# CDR3 substitutions in a nanobody modelled against a PqqD family protein

Target, a PqqD family protein from Halioglobus sp. (possibly a single domain of it): MPEAESRDRIALSSRLRHRAVGDEGVLVHLDSGRVIVVNEVGLFIIQQLAKPISRADLVQAVVDEFEVGPQEAERDMECFLDELGGEQLLAADATDPVQ

Starting nanobody (VHH): QVQLVESGGGLVQAGGSLRLSCAASGSPVSLLTIGWYRQAPGKQREVVATSDRGGRTNYADSVKGRFTISRDNDKNTVDLQMNNLKPEDTADYYCRALRQLTPFASRLYWGQGTQVTVSS

The two are predicted to dock like this:
Amino acid sequence: MPEAESRDRIALSSRLRHRAVGDEGVLVHLDSGRVIVVNEVGLFIIQQLAKPISRADLVQAVVDEFEVGPQEAERDMECFLDELGGEQLLAADATDPVQ
Amino acid sequence: QVQLVESGGGLVQAGGSLRLSCAASGSPVSLLTIGWYRQAPGKQREVVATSDRGGRTNYADSVKGRFTISRDNDKNTVDLQMNNLKPEDTADYYCRALRQLTPFASRLYWGQGTQVTVSS
């Protein structure tokens, strides 16, 4: 049963550009010019975010792809998504359009 | 916010030596993975030497035995000692740092570069 709530979905900011370089990724925010380098797992996550996806599905995708423990994946995902949000690399919440 | 400033470039005769210095601010160098990269005219930027947070170093084959990367935590610098310089070492030299943010992501910083010209 897919979750019906689009507000739980995560998507990349339209201002983010990214490119794979080998098995790593480079992320650039077009407005700030800040550059983030992501490792293989981070690149995979960015690729999954090419379309909106729930946090739970994203964690599961990482667990399935890399055979990591689910609790470790959850913690590391939370830190990663918080950092991307703080760098304004994730799409803004629909209920806060002016920010 | 990490900032990197290179210094020490210049003109030197083949066989000579230069010491480049990368001064970091905004983070202790002990928390950064730092390296020296270079770009000759018309060529892609290439890695020269790197030093990870544990102090492990790696060098491009073309500079092994001639170049040495080192950290000075007190001065908050990462230096590149370049000995037995050759005309093919002529390039803009850039300091690059990665500050780890999460297990999956690091913030990348570049310096503005310093020019090295080796004349025959």

Residues were numbered sequentially along each chain, without an antibody numbering scheme. All structures were predicted, and effects on binding were computed from their interfaces rather than measured.

The site comprised a target strand and an adjacent helical surface, both engaged by the binder's CDR3 loop. Binder Phe104, Ser106 and Leu108 formed main-chain hydrogen bonds with target Asn39, Val37 and Val35, respectively, and binder Leu98 rested on Val37. Binder residues 101 to 105 covered the helical surface, which included target Ile45, Asp76, Phe80 and Glu83. The starting nanobody served as the first baseline.

## The loop at the helical surface and nearby strand

The double mutant P103V/S106P was strongly disfavored by the calculation. Binder Pro103 had touched target Asp76 and hydrogen-bonded through its backbone to Asn39, while binder Ser106 had paired with target Val37. The mutant could not be placed reliably. Proline lacks an amide hydrogen and may have disrupted the pairing, but neither substitution was tested alone.

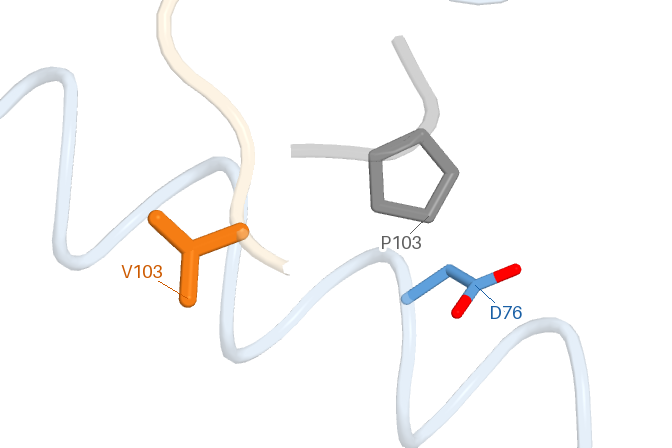
P103V is overlaid on the earlier pose near target Asp76, with the old side chain in gray, the new one in orange and the target in blue. Throughout, dashed lines are the polar contacts of just the one model drawn; some don't hold up in repeat predictions, and the text doesn't count them.

F104Y outperformed the baseline in silico and was carried forward. Like phenylalanine, the tyrosine lay against target Val41, Gly42, Ile45, Asp76 and Phe80 and kept the main-chain bond to Asn39. Elsewhere, binder Arg107 lost its packing against target Arg34 and Ile36. A hydroxyl may suit a hydrophobic pocket with an acidic rim, although the contacts did not explain the gain.

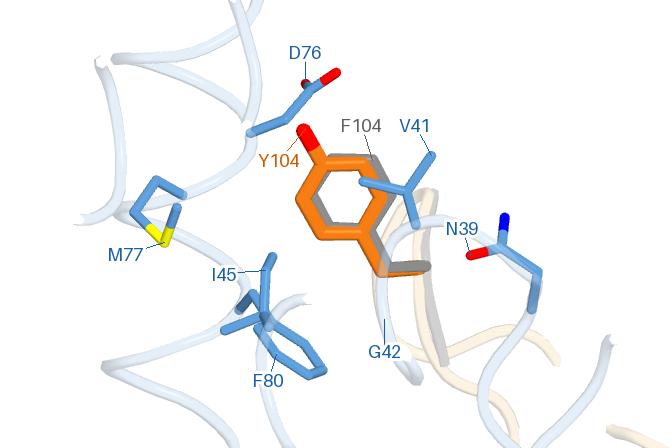
F104Y is shown among target Asn39, Val41, Gly42, Ile45, Asp76, Met77 and Phe80.

Y104K underperformed the new baseline by a wide margin in silico. With the aromatic ring replaced by a flexible, charged chain, no dependable binding mode emerged. Lysine was probably a poor match for the largely nonpolar pocket, despite nearby target Asp76.

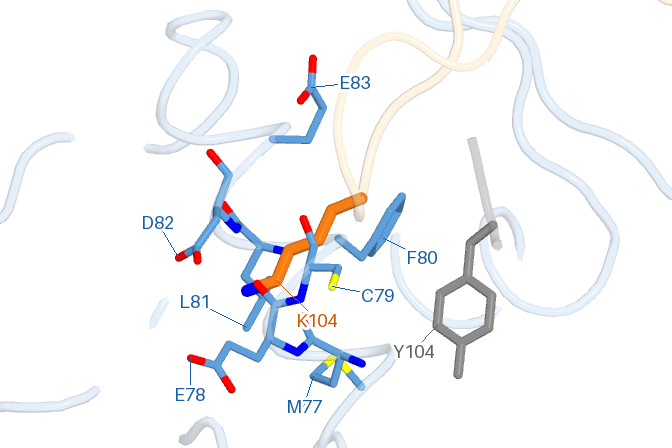
Y104K is superimposed on the earlier pose, with target residues Met77 through Glu83.

P103F/S106L was heavily disfavored by the calculation. The original residues had engaged target Asn39, Asp76 and Val37, whereas the mutant's position was uncertain. The larger side chains may have crowded the loop, but their separate effects were unresolved.

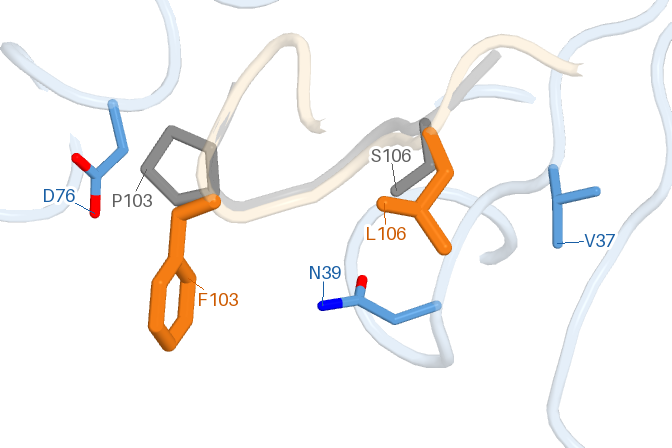
P103F and S106L are shown with target Val37, Asn39 and Asp76.

L98Y underperformed in silico. Tyrosine preserved the leucine's contact with target Val37, and binder Arg107 regained its packing against target Arg34 and Ile36. The contacts therefore offered no clear cause, though a compact aliphatic group may fit the valine better than a polar-tipped ring.

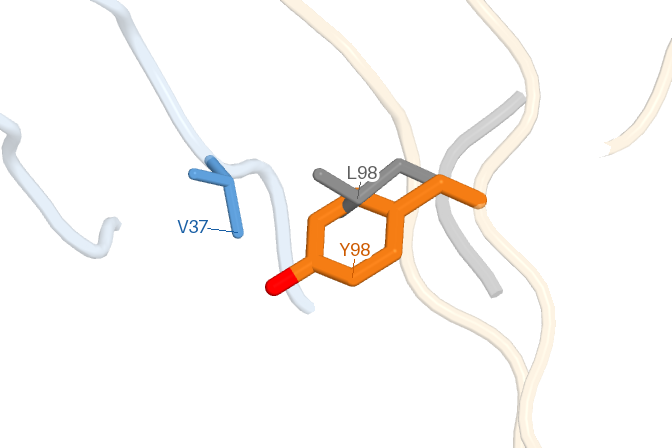
L98Y is shown beside target Val37.

Y104A was sharply disfavored by the calculation, and the mutant had no reliable placement. A methyl group presumably could not fill the space that the ring had occupied between target Val41, Ile45 and Phe80.

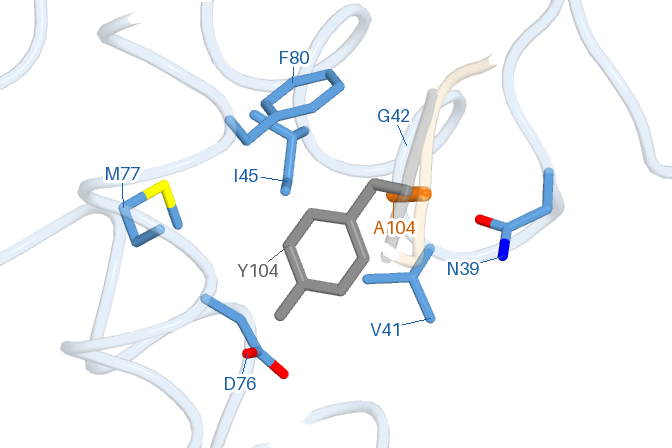
Y104A is shown with target residues including Val41, Ile45, Asp76 and Phe80.

P103K was favored by the calculation and joined F104Y in the baseline. Lysine retained the proline's backbone hydrogen bond to target Asn39 and its contact with Asp76, and added salt bridges to Glu72 and Asp76. A long, positively charged side chain appeared to complement this acidic stretch of helix.

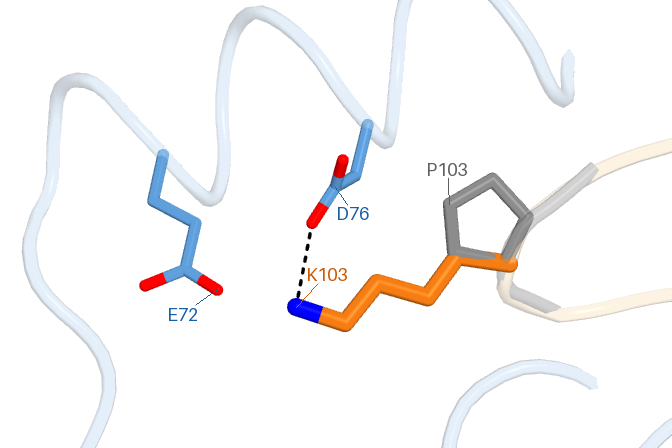
P103K is shown with target Glu72 and Asp76.

## The strand pairing and its surroundings

S106N underperformed this baseline in silico. The main-chain bond to target Val37 persisted, so no lost contact accounted for the result. The larger asparagine may have been harder to accommodate where the two backbones met.

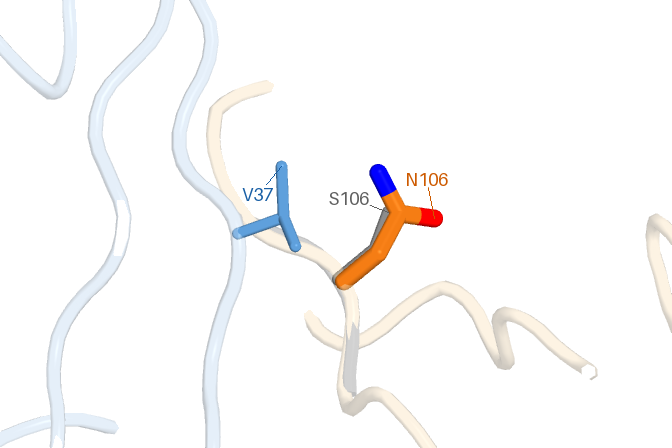
S106N is shown next to target Val37.

L108Y was strongly disfavored by the calculation. Leucine had contacted target Val35 and Val37 and formed a main-chain bond with Val35, whereas tyrosine kept only the Val37 contact. The bulky ring may have fitted poorly against the strand and displaced this end of the loop.

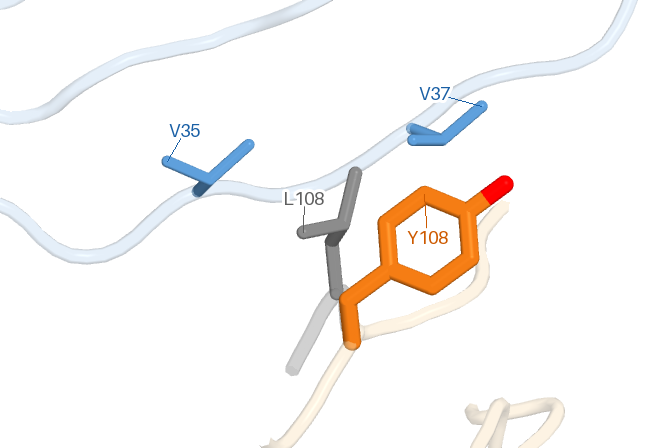
L108Y is shown with target Val35 and Val37.

In silico, L98D underperformed the baseline. Aspartate only grazed target Val37, against which leucine had packed. A short, charged side chain probably gave up hydrophobic contact without finding a polar partner in return.

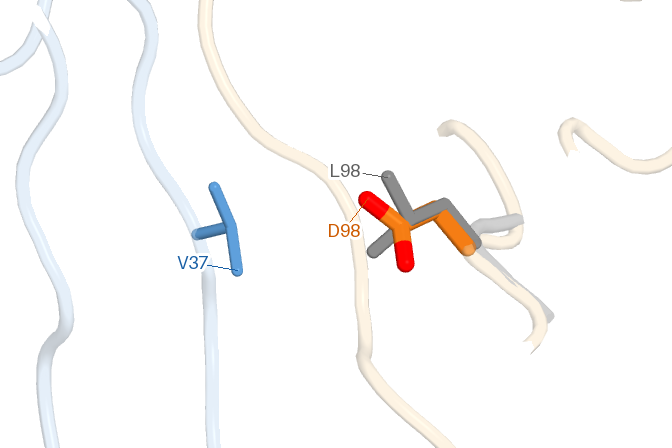
L98D is shown near target Val37.

K103L was disfavored by the calculation. The backbone bond to target Asn39 survived, but the salt bridges to Glu72 and Asp76 disappeared, as did the packing against Asp76. This supported the inference that lysine's advantage came from its charge and reach rather than simply from the removal of proline.

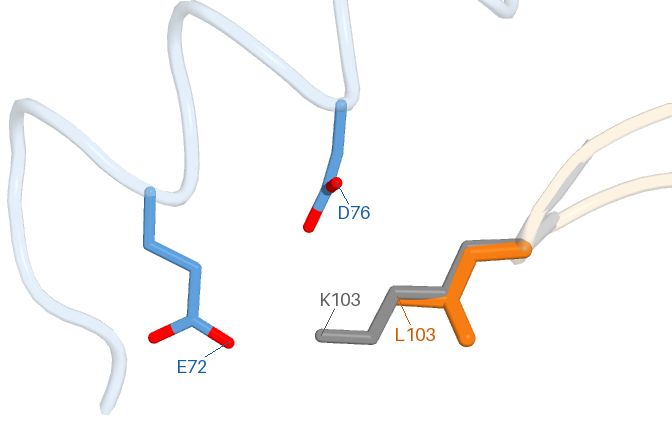
K103L is shown alongside target Glu72 and Asp76.

The S106V mutant underperformed in silico. Valine kept the main-chain bond to target Val37 and also packed against that residue, but binder Leu98 and Leu108 both lost their own contact with it. The branched side chain seemed to gain its place at its neighbours' expense, consistent with a preference for a small residue here.

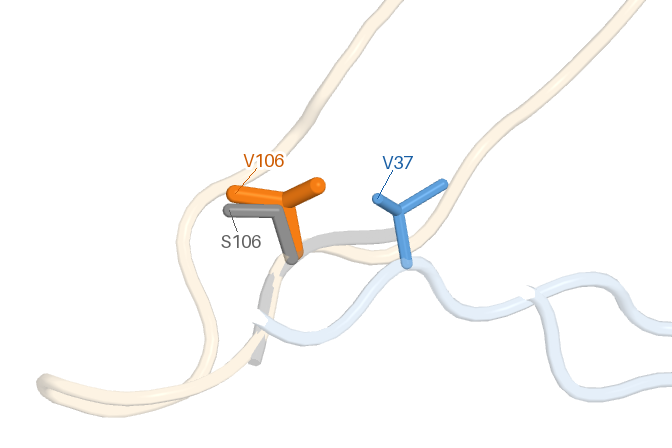
S106V is shown with target Val37.

Y104G gave a mutant that the calculation heavily disfavored, and its position on the target could not be established. Glycine offered no side chain to the pocket lined by target Val41, Ile45 and Phe80, and may also have loosened the loop. Taken with the alanine and lysine mutants, this suggested that the aromatic ring anchored the modelled interface.

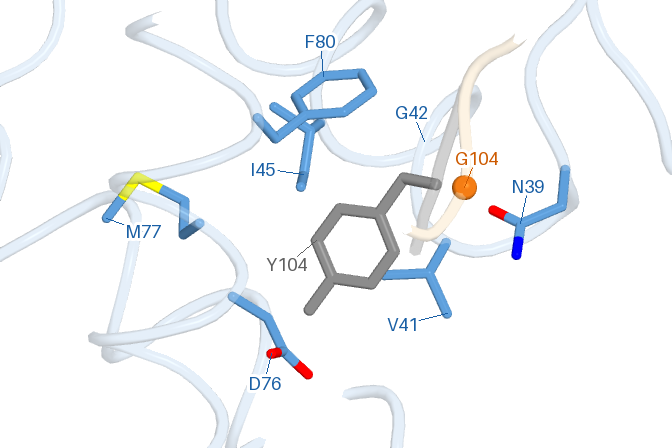
Y104G is shown with target Asn39, Val41, Gly42, Ile45, Asp76, Met77 and Phe80.

## The flanks of the loop

Together, L98Y and L101A were disfavored by the calculation. Binder Tyr98 still met target Val37, while shortening binder Leu101 removed its contact with target Ile36 and preserved that with Glu83. Binder Arg107 gained a salt bridge to target Glu83. Because L98Y alone had underperformed an earlier baseline, the decline could not be assigned to L101A.

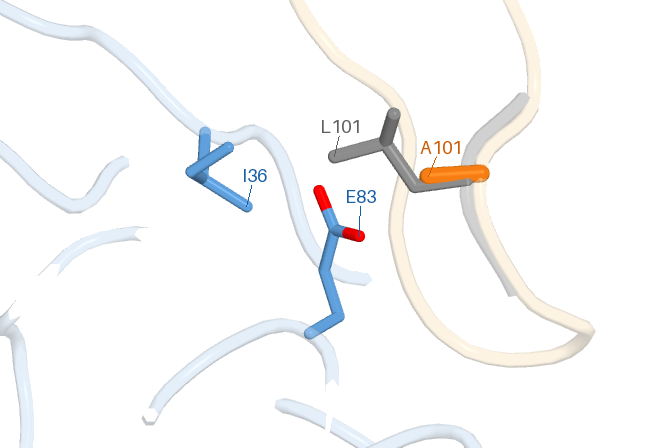
L101A is shown with target Ile36 and Glu83.

The double mutant R107T/L108A outperformed the baseline in silico, and both substitutions were kept. Binder Arg107 had formed a salt bridge with target Glu87 but had also lain against the like-charged target Arg34, which threonine merely brushed. Binder Ala108 lost the leucine's packing and main-chain bond with target Val35 and scarcely reached Val37. Meanwhile, binder Arg96 gained a salt bridge to target Glu24. Relief of charge repulsion and the new ion pair may have outweighed the lost contacts, but neither substitution could be credited separately.

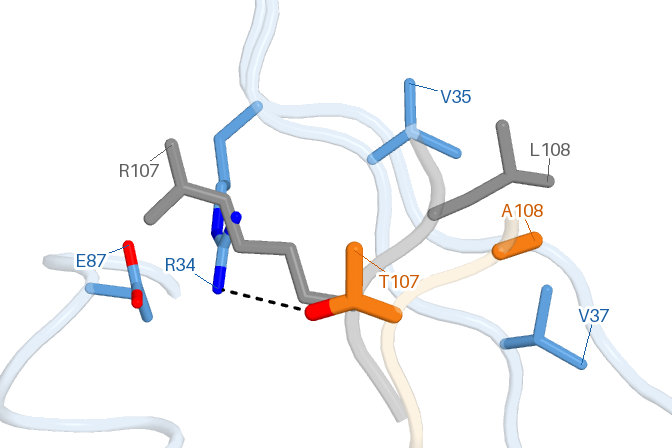
R107T and L108A are shown with target Arg34, Val35, Val37 and Glu87.

R96N underperformed this baseline by a wide margin in silico. The salt bridge to target Glu24 was lost, and asparagine made no consistent contact with the target. The shorter, neutral side chain probably could not replace an ion pair that had secured the base of the loop.

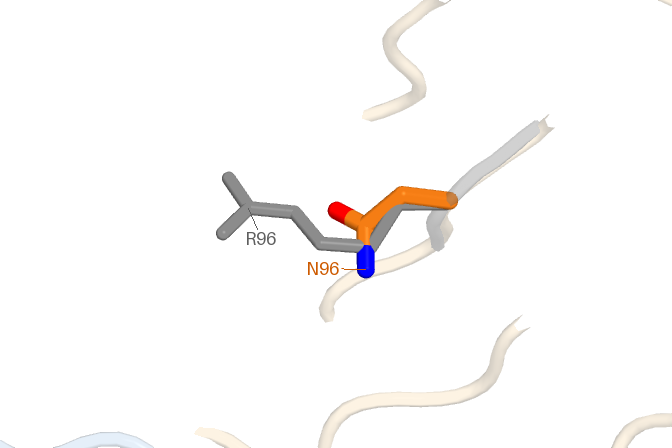
R96N is shown with the previous binder overlaid on the mutant's pose, with no target residue near enough to be drawn.

## The interface as a whole

The best design carried P103K, F104Y, R107T and L108A: QVQLVESGGGLVQAGGSLRLSCAASGSPVSLLTIGWYRQAPGKQREVVATSDRGGRTNYADSVKGRFTISRDNDKNTVDLQMNNLKPEDTADYYCRALRQLTKYASTAYWGQGTQVTVSS

It outperformed the starting nanobody by a wide margin in silico, and its interface was predicted with moderate confidence.

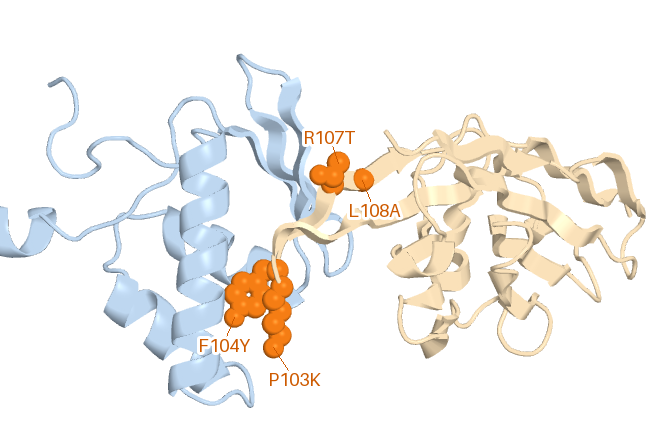
The final complex is shown with the target in pale blue, the binder in pale orange and the side chains that differ from the start as orange spheres.

Against this target, the predictions favored a CDR3 loop with an aromatic ring at binder position 104, preferably tyrosine, seated among target Val41, Gly42, Ile45 and Phe80. They also favored positive charge opposite acidic residues, with binder Lys103 reaching target Glu72 and Asp76 and binder Arg96 reaching target Glu24. At target Val37, the preferred binder residues were an aliphatic leucine at 98 and a small serine at 106, the latter paired through its main chain. Threonine at binder position 107 and alanine at 108 were favored as a pair, which suggested small, neutral residues near target Arg34.

The predictions weighed most heavily against replacing the binder's ring at 104 with a small residue or lysine, exchanging Arg96 for asparagine, placing tyrosine at 108, and the two nonpolar double substitutions at 103 and 106. They also disfavored leucine at 103, larger side chains at 106, and tyrosine or aspartate at 98.